Changing a minibinder against a SnoaL-like protein

The target is a SnoaL-like domain-containing protein from Actinomycetes.

Target sequence: MSGPRRTARDLVTEALRLLLAKDMAGFAGLWAADGILEFPFAPADYPQRLVGRDAIADYLRDYPDHLDVRAITAQTVHDTTDPEVVIVEFEVAGEAVRTGRPYQVRYIAVVTAREGEIVHYRDYWSPLAAAEALGGLDELTASFAGGEPNA

Starting binder sequence: SNFDAEAVYEALKLLSEENLEKLENAVETLTENWDAAESPEEQEEVREQALDTFRYLLPSLSEEELEQMADAFAQDQEAFREELRGLIERARQ

Here is the predicted structure of the unmutated complex.
Amino acid sequence: MSGPRRTARDLVTEALRLLLAKDMAGFAGLWAADGILEFPFAPADYPQRLVGRDAIADYLRDYPDHLDVRAITAQTVHDTTDPEVVIVEFEVAGEAVRTGRPYQVRYIAVVTAREGEIVHYRDYWSPLAAAEALGGLDELTASFAGGEPNA
Amino acid sequence: SNFDAEAVYEALKLLSEENLEKLENAVETLTENWDAAESPEEQEEVREQALDTFRYLLPSLSEEELEQMADAFAQDQEAFREELRGLIERARQ
């Protein structure tokens, strides 16, 4: 066995680097094949839960076409008593591509890693802030409607 | 190569302690991204990330002043961080 496996802290740090670089295939590749991405504060018509790396990759592929993340203006990773789980607080700045409006939003992610891969990522963000940038709640959900869970 | 230290200092005086801490953290992340870059093209992407970061965190600076900051960061990350740290300490007084 060569070097140590990536920790949850390693994976979230890499995820934010890949997001900023717009390497969405690399970002999706951080999940386990059966990994989960959830959006607990998303509006009802927005995807709630994506199951499997393929569904996550489909969701992420077109993300930069809607939200141009240009800076990560804050980033703090909190260890928890479970070594598989971290909580990251971060703030992104950029713009919504369709509207040109500023997009500056804080996130919390609760991330569980196993065997060097993300198995569960809960992505908490303000639907009000996102809707304002994208031109309304209907526009927010329409922009990201393609993230269907695997059946 | 060098940036306008007095302009940056004046901009830093406008920031809250929270935003000064954000700037310090952002430069550490940018340095890590620079170290991860594997080509001149990727290094230029990180310089653009730095430019955008400074634009968002120091909105009072002109585009020319922001470009000079990003170039100084790209030229020597350690020297840039040390000089910025000194300006931030000065602004906190």

Every structure and binding outcome here is a computer prediction, not a measurement.

What happens when the starting binder takes E18A, K22R and L57V together? Its Glu18 forms a salt bridge with target Arg106, and its Leu57 rests on target Thr73. Its Lys22 lies against target Ala74, pairs with Glu91 and sits near the like charge of Arg106.

This design comes out far behind in the prediction, so the starting sequence remains the current lead. The model cannot place the altered binder reliably. A lost salt bridge or a shorter side chain at 57 could contribute, but the three changes cannot be judged separately.

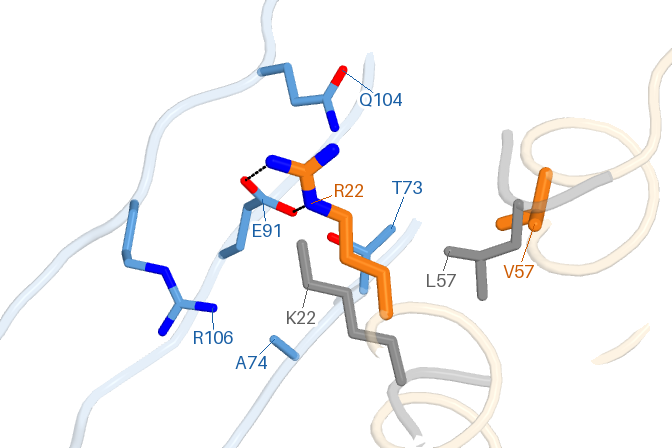
K22R and L57V near target Thr73, Ala74, Glu91 and Arg106, with old side chains gray, new ones orange and target residues blue. Here and below, any dashes link polar atoms that lie close in one sampled model; a bond that most other predictions lack is treated as absent in the text.

How does the binder fare with Q49L, D52I and Y56Q, all on its third helix? Gln49 touches target Leu20, and Asp52 touches target Arg70. Tyr56 covers target Ala93 and Gly94 and hydrogen bonds to the glycine's backbone.

The modelled interaction gets much weaker, no dependable bound arrangement emerges, and the changes are dropped. Losing both an aromatic ring and a negative charge beside an arginine may be costly, though no single change can be blamed.

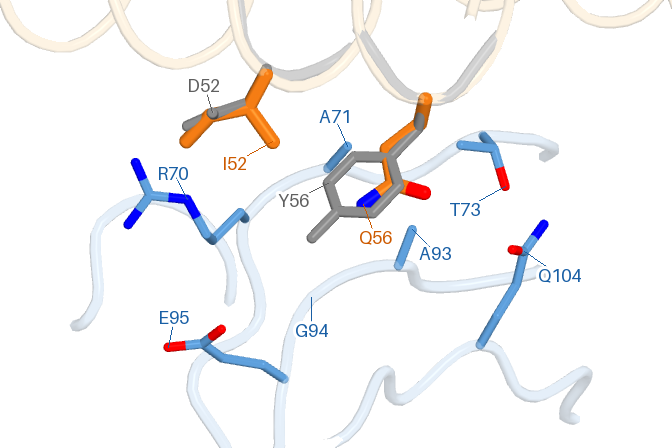
Y56Q and D52I laid onto the earlier pose, near target Arg70, Ala93 and Gly94.

What does T53L do alone? The binder's Thr53, on the third helix, only grazes Ala71 in a target strand.

Predicted binding is sharply reduced, and threonine stays. The new contacts are uncertain. Leucine is larger and has no hydroxyl, so one reading is that this spot beside the strand suits a small polar side chain.

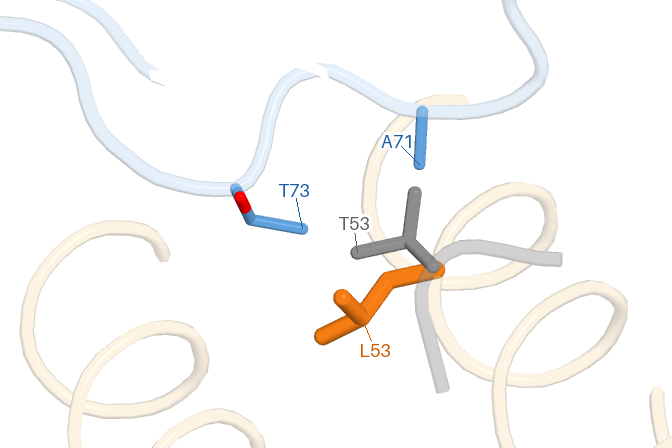
T53L beside target Ala71 and Thr73.

What about N33W, on the binder's second helix? Asn33 lies against Arg17 in a target helix.

The design comes out about level in the prediction and is not kept. Tryptophan reaches target Thr13, Leu16, Arg17, Leu20 and Ile72, and the binder shifts. Binder Lys22 now touches target Thr73 and hydrogen bonds to Gln104, while binder Glu32 bonds to target Gln75. The salt bridges to target Arg106 and Glu91 disappear, as does the close approach of Lys22 to Arg106. These gains and losses may roughly cancel.

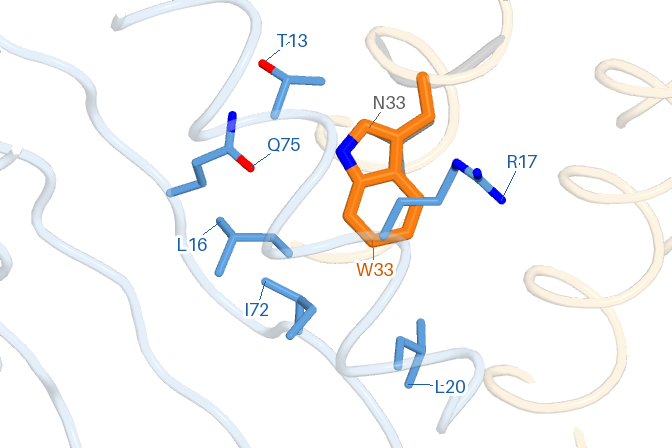
N33W among target Thr13, Leu16, Arg17, Leu20 and Ile72, with the old binder laid onto the new pose.

Does Q75E in the binder make a difference? This glutamine, on the fourth helix, has no lasting contact with the target.

Predicted binding is essentially unchanged, and the current lead stands. Glutamate makes no lasting contact either, so the added charge is probably too distant to matter.

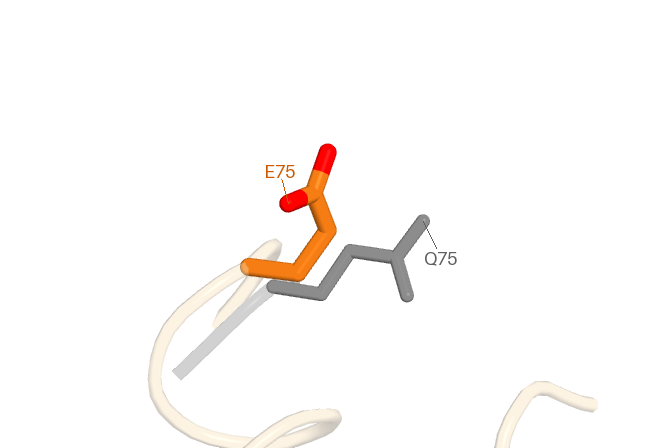
Q75E on the binder, with no target residue close enough to draw.

How does N33Q compare with the current lead? It lengthens the binder's Asn33, which touches target Arg17, by one carbon while retaining the amide.

The modelled interaction gets weaker, and the change is set aside. There is no trustworthy pose to inspect. Tryptophan reached a largely nonpolar patch from here, so a longer amide may bring a polar group where it finds no good partner.

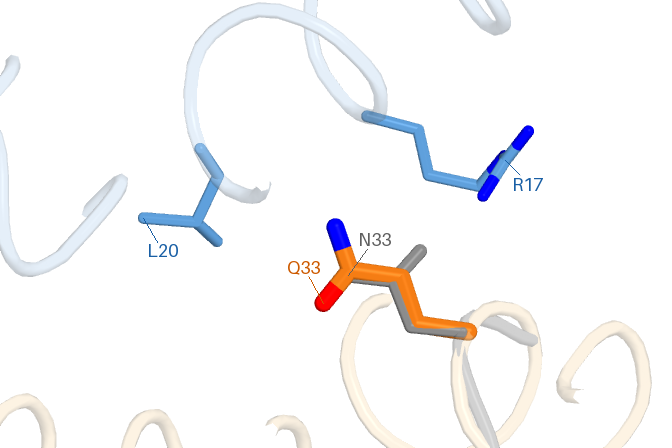
N33Q laid onto the earlier pose, beside target Arg17 and Leu20.

What follows from L57F? Leu57, on the binder's third helix, leans on Thr73 in a target strand.

This design comes out ahead in the prediction and becomes the current lead. Phenylalanine only brushes target Ala71 and Thr73, but the binder moves. Its Lys22 gains contact with target Thr73 and a hydrogen bond to Gln104, and its Asn25 bonds to the Thr73 backbone. Target Arg106 loses both its salt bridge with binder Glu18 and its like-charge neighbour Lys22. The benefit seems to come from this repositioning more than from the ring's own contacts.

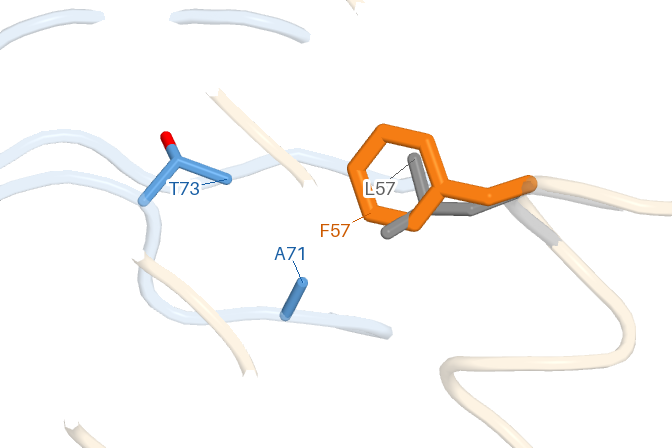
L57F near target Ala71 and Thr73, with the old binder laid onto the new pose.

With Phe57 in place, what do T31V, E45S and Q68E do? The old residues sit on the binder's second, third and fourth helices respectively, and none touches the target consistently.

Predicted binding is improved, and all three changes pass into the current lead. Ser45 lightly touches target Ala21, Val31 and Glu68 stay out of steady contact, and binder Phe57 settles against target Ala71. These small differences do not clearly explain the gain, and the credit cannot be assigned to one change.

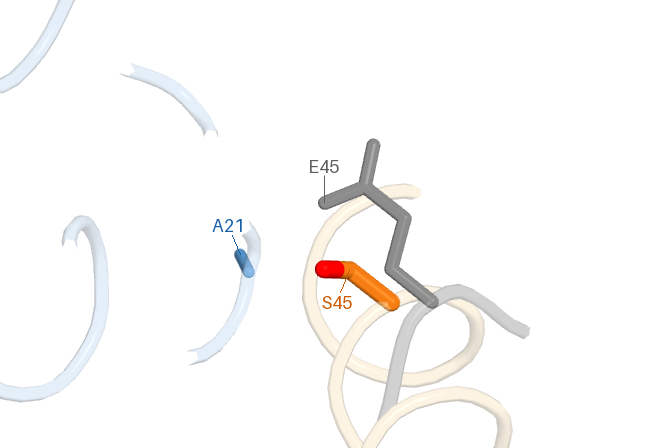
E45S beside target Ala21.

What is the effect of N19V? Asn19, on the binder's second helix, makes only glancing contact with target Gln104.

The modelled interaction gets far weaker, so asparagine is retained. The model finds no reliable placement, and so faint an original contact does not explain the drop. Valine is a poor helix former and might disturb the binder locally, but that is conjecture.

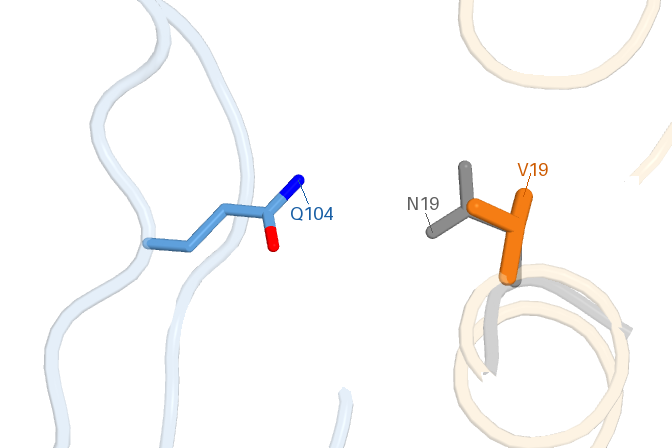
N19V laid onto the earlier pose, near target Gln104.

How does the current lead respond to N33F? The binder's Asn33 still rests against target Arg17.

Predicted binding is greatly improved, making this the current lead. Phe33 nestles against target Thr13, Leu16, Arg17, Leu20 and Ile72, where a helix meets a strand. Binder Glu32 gains a hydrogen bond to target Gln75, while binder Thr29 and Tyr56 lose theirs to the backbones of target Ile72 and Gly94.

Burying a nonpolar ring on this patch probably outweighs the lost bonds. Tryptophan reached the same residues without a gain, perhaps because it is bulkier, although it was tried in an earlier binder.

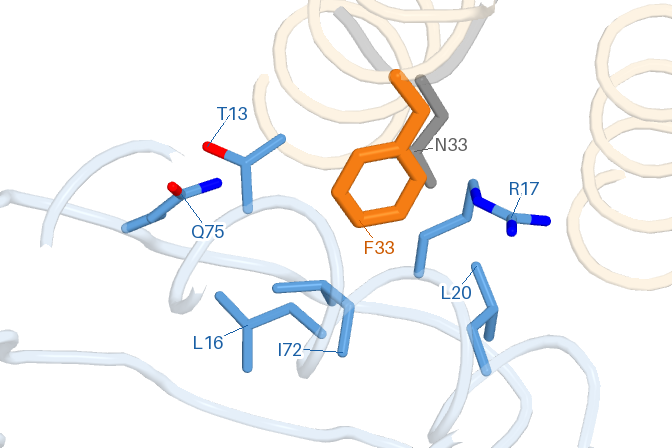
N33F among target Thr13, Leu16, Arg17, Leu20 and Ile72.

What if F33Y, D52L and T53I are made together? Binder Phe33 occupies the patch around target Leu16 and Leu20. Binder Asp52 now forms a salt bridge with target Arg70 while lying near the like-charged Asp68, and binder Thr53 hydrogen bonds to the Arg70 backbone.

In the prediction this design falls far behind, and it is discarded. Its placement is unresolved. The changes add a hydroxyl at a mostly nonpolar site and remove both polar links to Arg70, and any of these could be responsible.

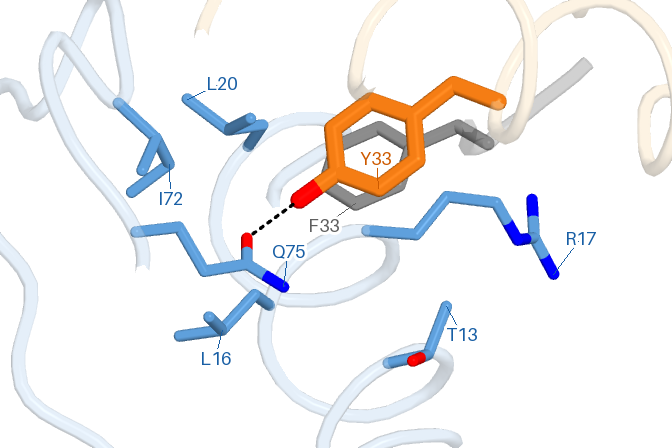
F33Y with target Thr13, Leu16, Arg17, Leu20 and Ile72.

And F33R by itself? The binder's ring contacts target Thr13, Leu16, Arg17, Leu20 and Ile72.

A large reduction in predicted binding follows, and Phe33 stays. No convincing complex is modelled. Arginine would put a flexible, positively charged side chain among nonpolar residues and beside target Arg17, a likely mismatch on both counts.

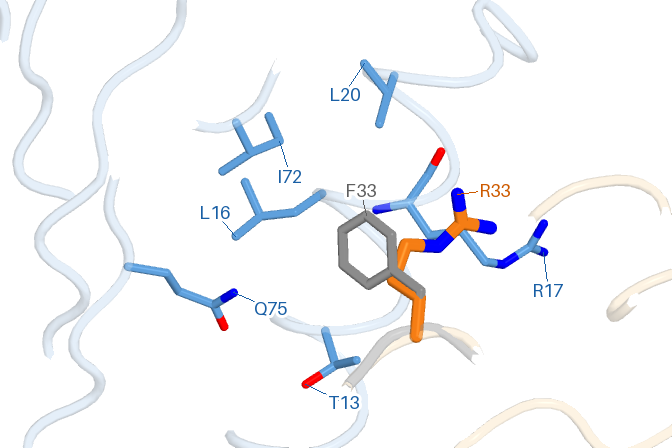
F33R laid onto the earlier pose, near target Leu16, Arg17, Leu20 and Ile72.

What comes of combining S45L, T53K and Y56T? On the binder's third helix, Ser45 skims target Arg17 and Ala21, Thr53 bonds to the backbone of target Arg70, and Tyr56 lies across target Arg70, Ala93 and Gly94.

The modelled interaction becomes much weaker, and none of the changes is kept. With the pose uncertain, the causes can only be inferred. Lysine would bring bulk and positive charge close to Arg70, and threonine at 56 would cover less surface than a ring. Leucine at 45 may also play a part.

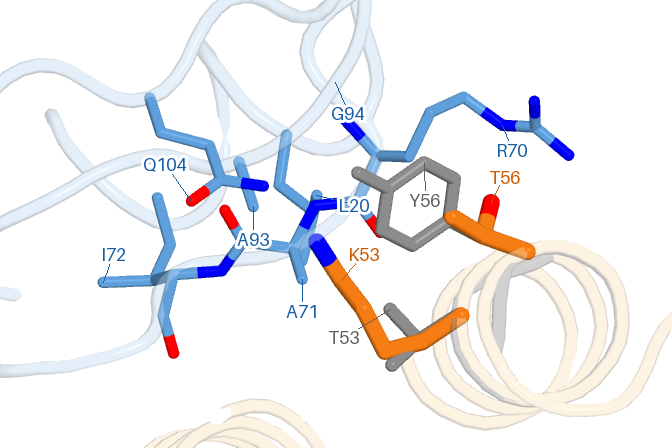
Y56T and T53K laid onto the earlier pose, near target Arg70, Ala71, Ala93 and Gly94.

Does N25H alter the picture? Asn25, on the binder's second helix, touches target Thr73 and hydrogen bonds to its backbone.

Predicted binding stays about the same, and the current lead keeps asparagine. Histidine preserves the contact with Thr73 but not the hydrogen bond. That bond may contribute little, or the ring's packing may compensate for it.

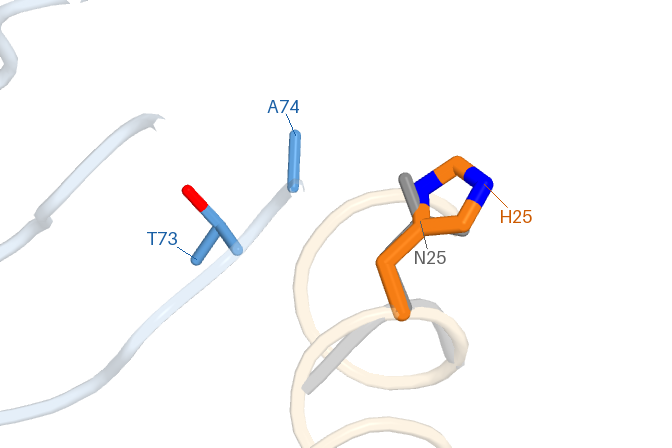
N25H beside target Thr73 and Ala74.

What happens when Y56F removes a hydroxyl from the binder? Tyr56 sits against target Arg70, Ala93 and Gly94.

The two designs finish roughly even in the prediction, so tyrosine remains. Phenylalanine touches the same residues, suggesting that the ring supplies the useful contact. This fits the current lead having already lost its hydrogen bond to target Gly94.

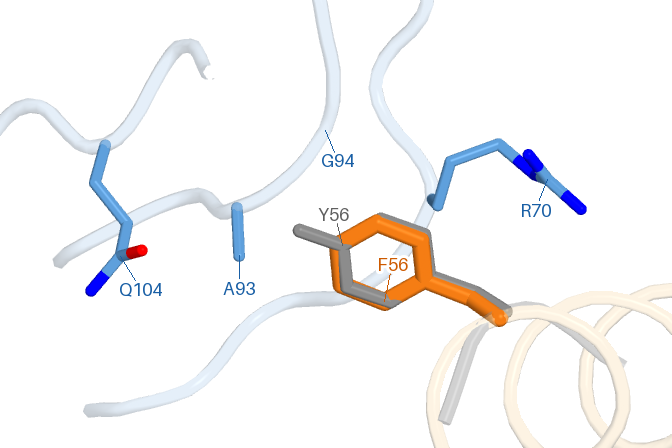
Y56F against target Arg70, Ala93 and Gly94.

Where does E18T leave the design? Binder Glu18 began with a salt bridge to target Arg106 but has no regular partner in the current lead.

The modelled interaction holds steady, and the change is not adopted. Threonine finds no regular partner either, so in this pose the position appears to lie outside the working interface.

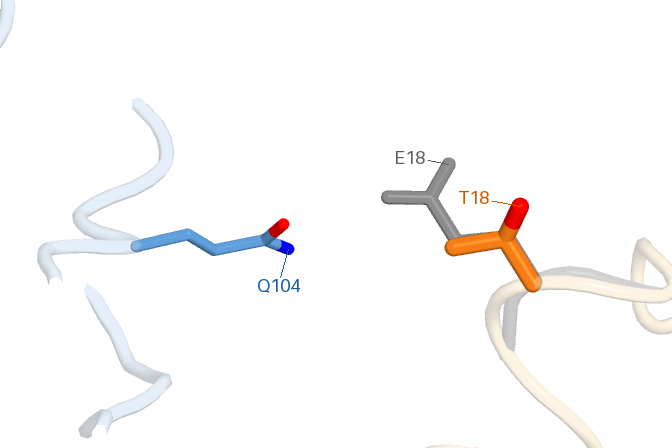
E18T near target Gln104.

How about K22H? The binder's Lys22 lies along target Thr73 and hydrogen bonds to target Gln104.

There is no appreciable change in predicted binding, and lysine stays. Histidine keeps the Thr73 contact, while binder Glu18 takes over hydrogen bonding to Gln104. Binder Asp52 is also no longer close to target Asp68. A neighbour stepping in may be why the change is tolerated.

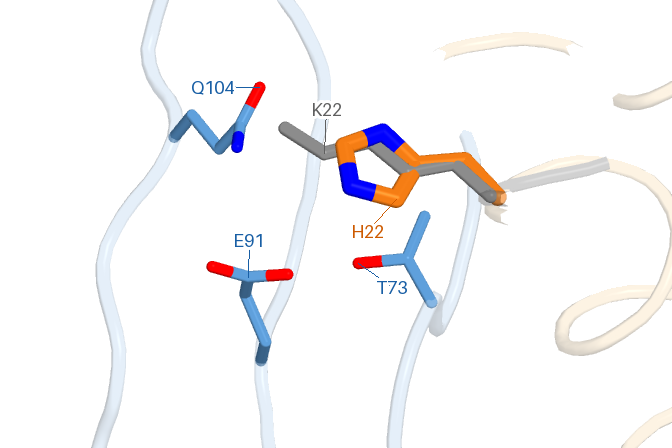
K22H with target Thr73, Glu91 and Gln104.

What does V46L bring? Val46, on the binder's third helix, just reaches target Arg17.

Predicted binding is effectively unchanged, and valine is retained. The longer leucine makes fuller contact with Arg17, but extra contact with a flexible, charged side chain may be worth little.

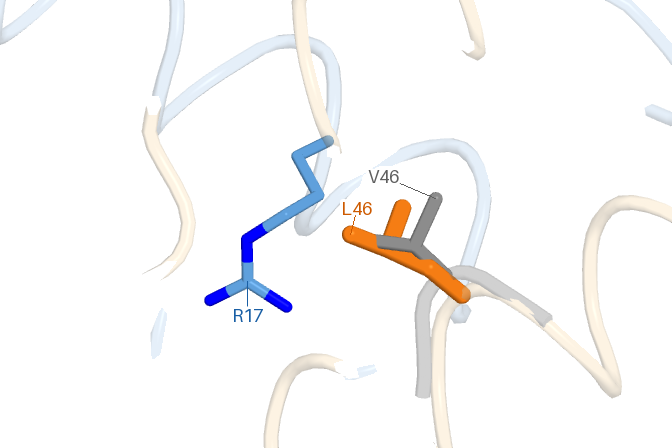
V46L beside target Arg17.

Which design is best overall? It is the one carrying T31V, N33F, E45S, L57F and Q68E, which comes out far ahead of the start in the prediction and has a confidently modelled interface.

Final binder sequence: SNFDAEAVYEALKLLSEENLEKLENAVETLVEFWDAAESPEEQESVREQALDTFRYFLPSLSEEELEEMADAFAQDQEAFREELRGLIERARQ

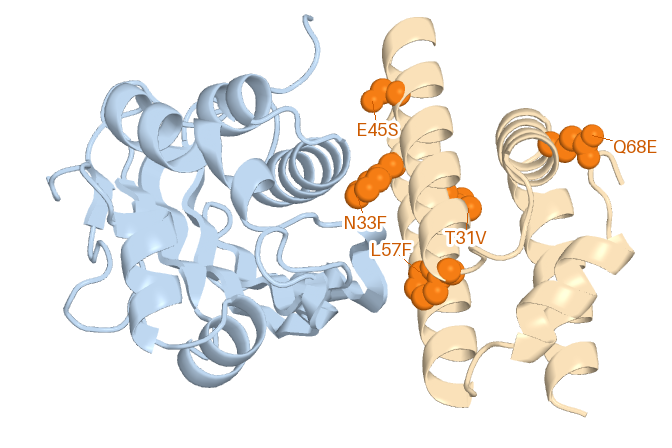
The whole final complex, with the target pale blue, the binder pale orange and side chains that differ from the start as orange spheres.

What does this target want from a binder? The predictions favor two helices that present aromatic rings alongside a few polar links. The clearest preference is phenylalanine at binder position 33, against target Thr13, Leu16, Arg17, Leu20 and Ile72. Glutamine and arginine are disfavored there, and tryptophan brings no gain where tried. Phenylalanine is also favored at 57, by target Ala71, while tyrosine or phenylalanine serves at 56, over target Arg70, Ala93 and Gly94.

Near target Arg70, the predictions support keeping the small, hydrogen-bonding Thr53 and probably the negative Asp52, though the latter is only ever changed alongside other residues. Binder Glu32 and Gln49 add hydrogen bonds to target Gln75 and the Arg17 backbone, with their individual worth untested. Binder positions 22 and 25, along target Thr73, each accept histidine. The changes to avoid, on these predictions, are long polar or positive side chains at 33, larger residues at 53, valine at 19 and, less certainly, loss of the ring at 56.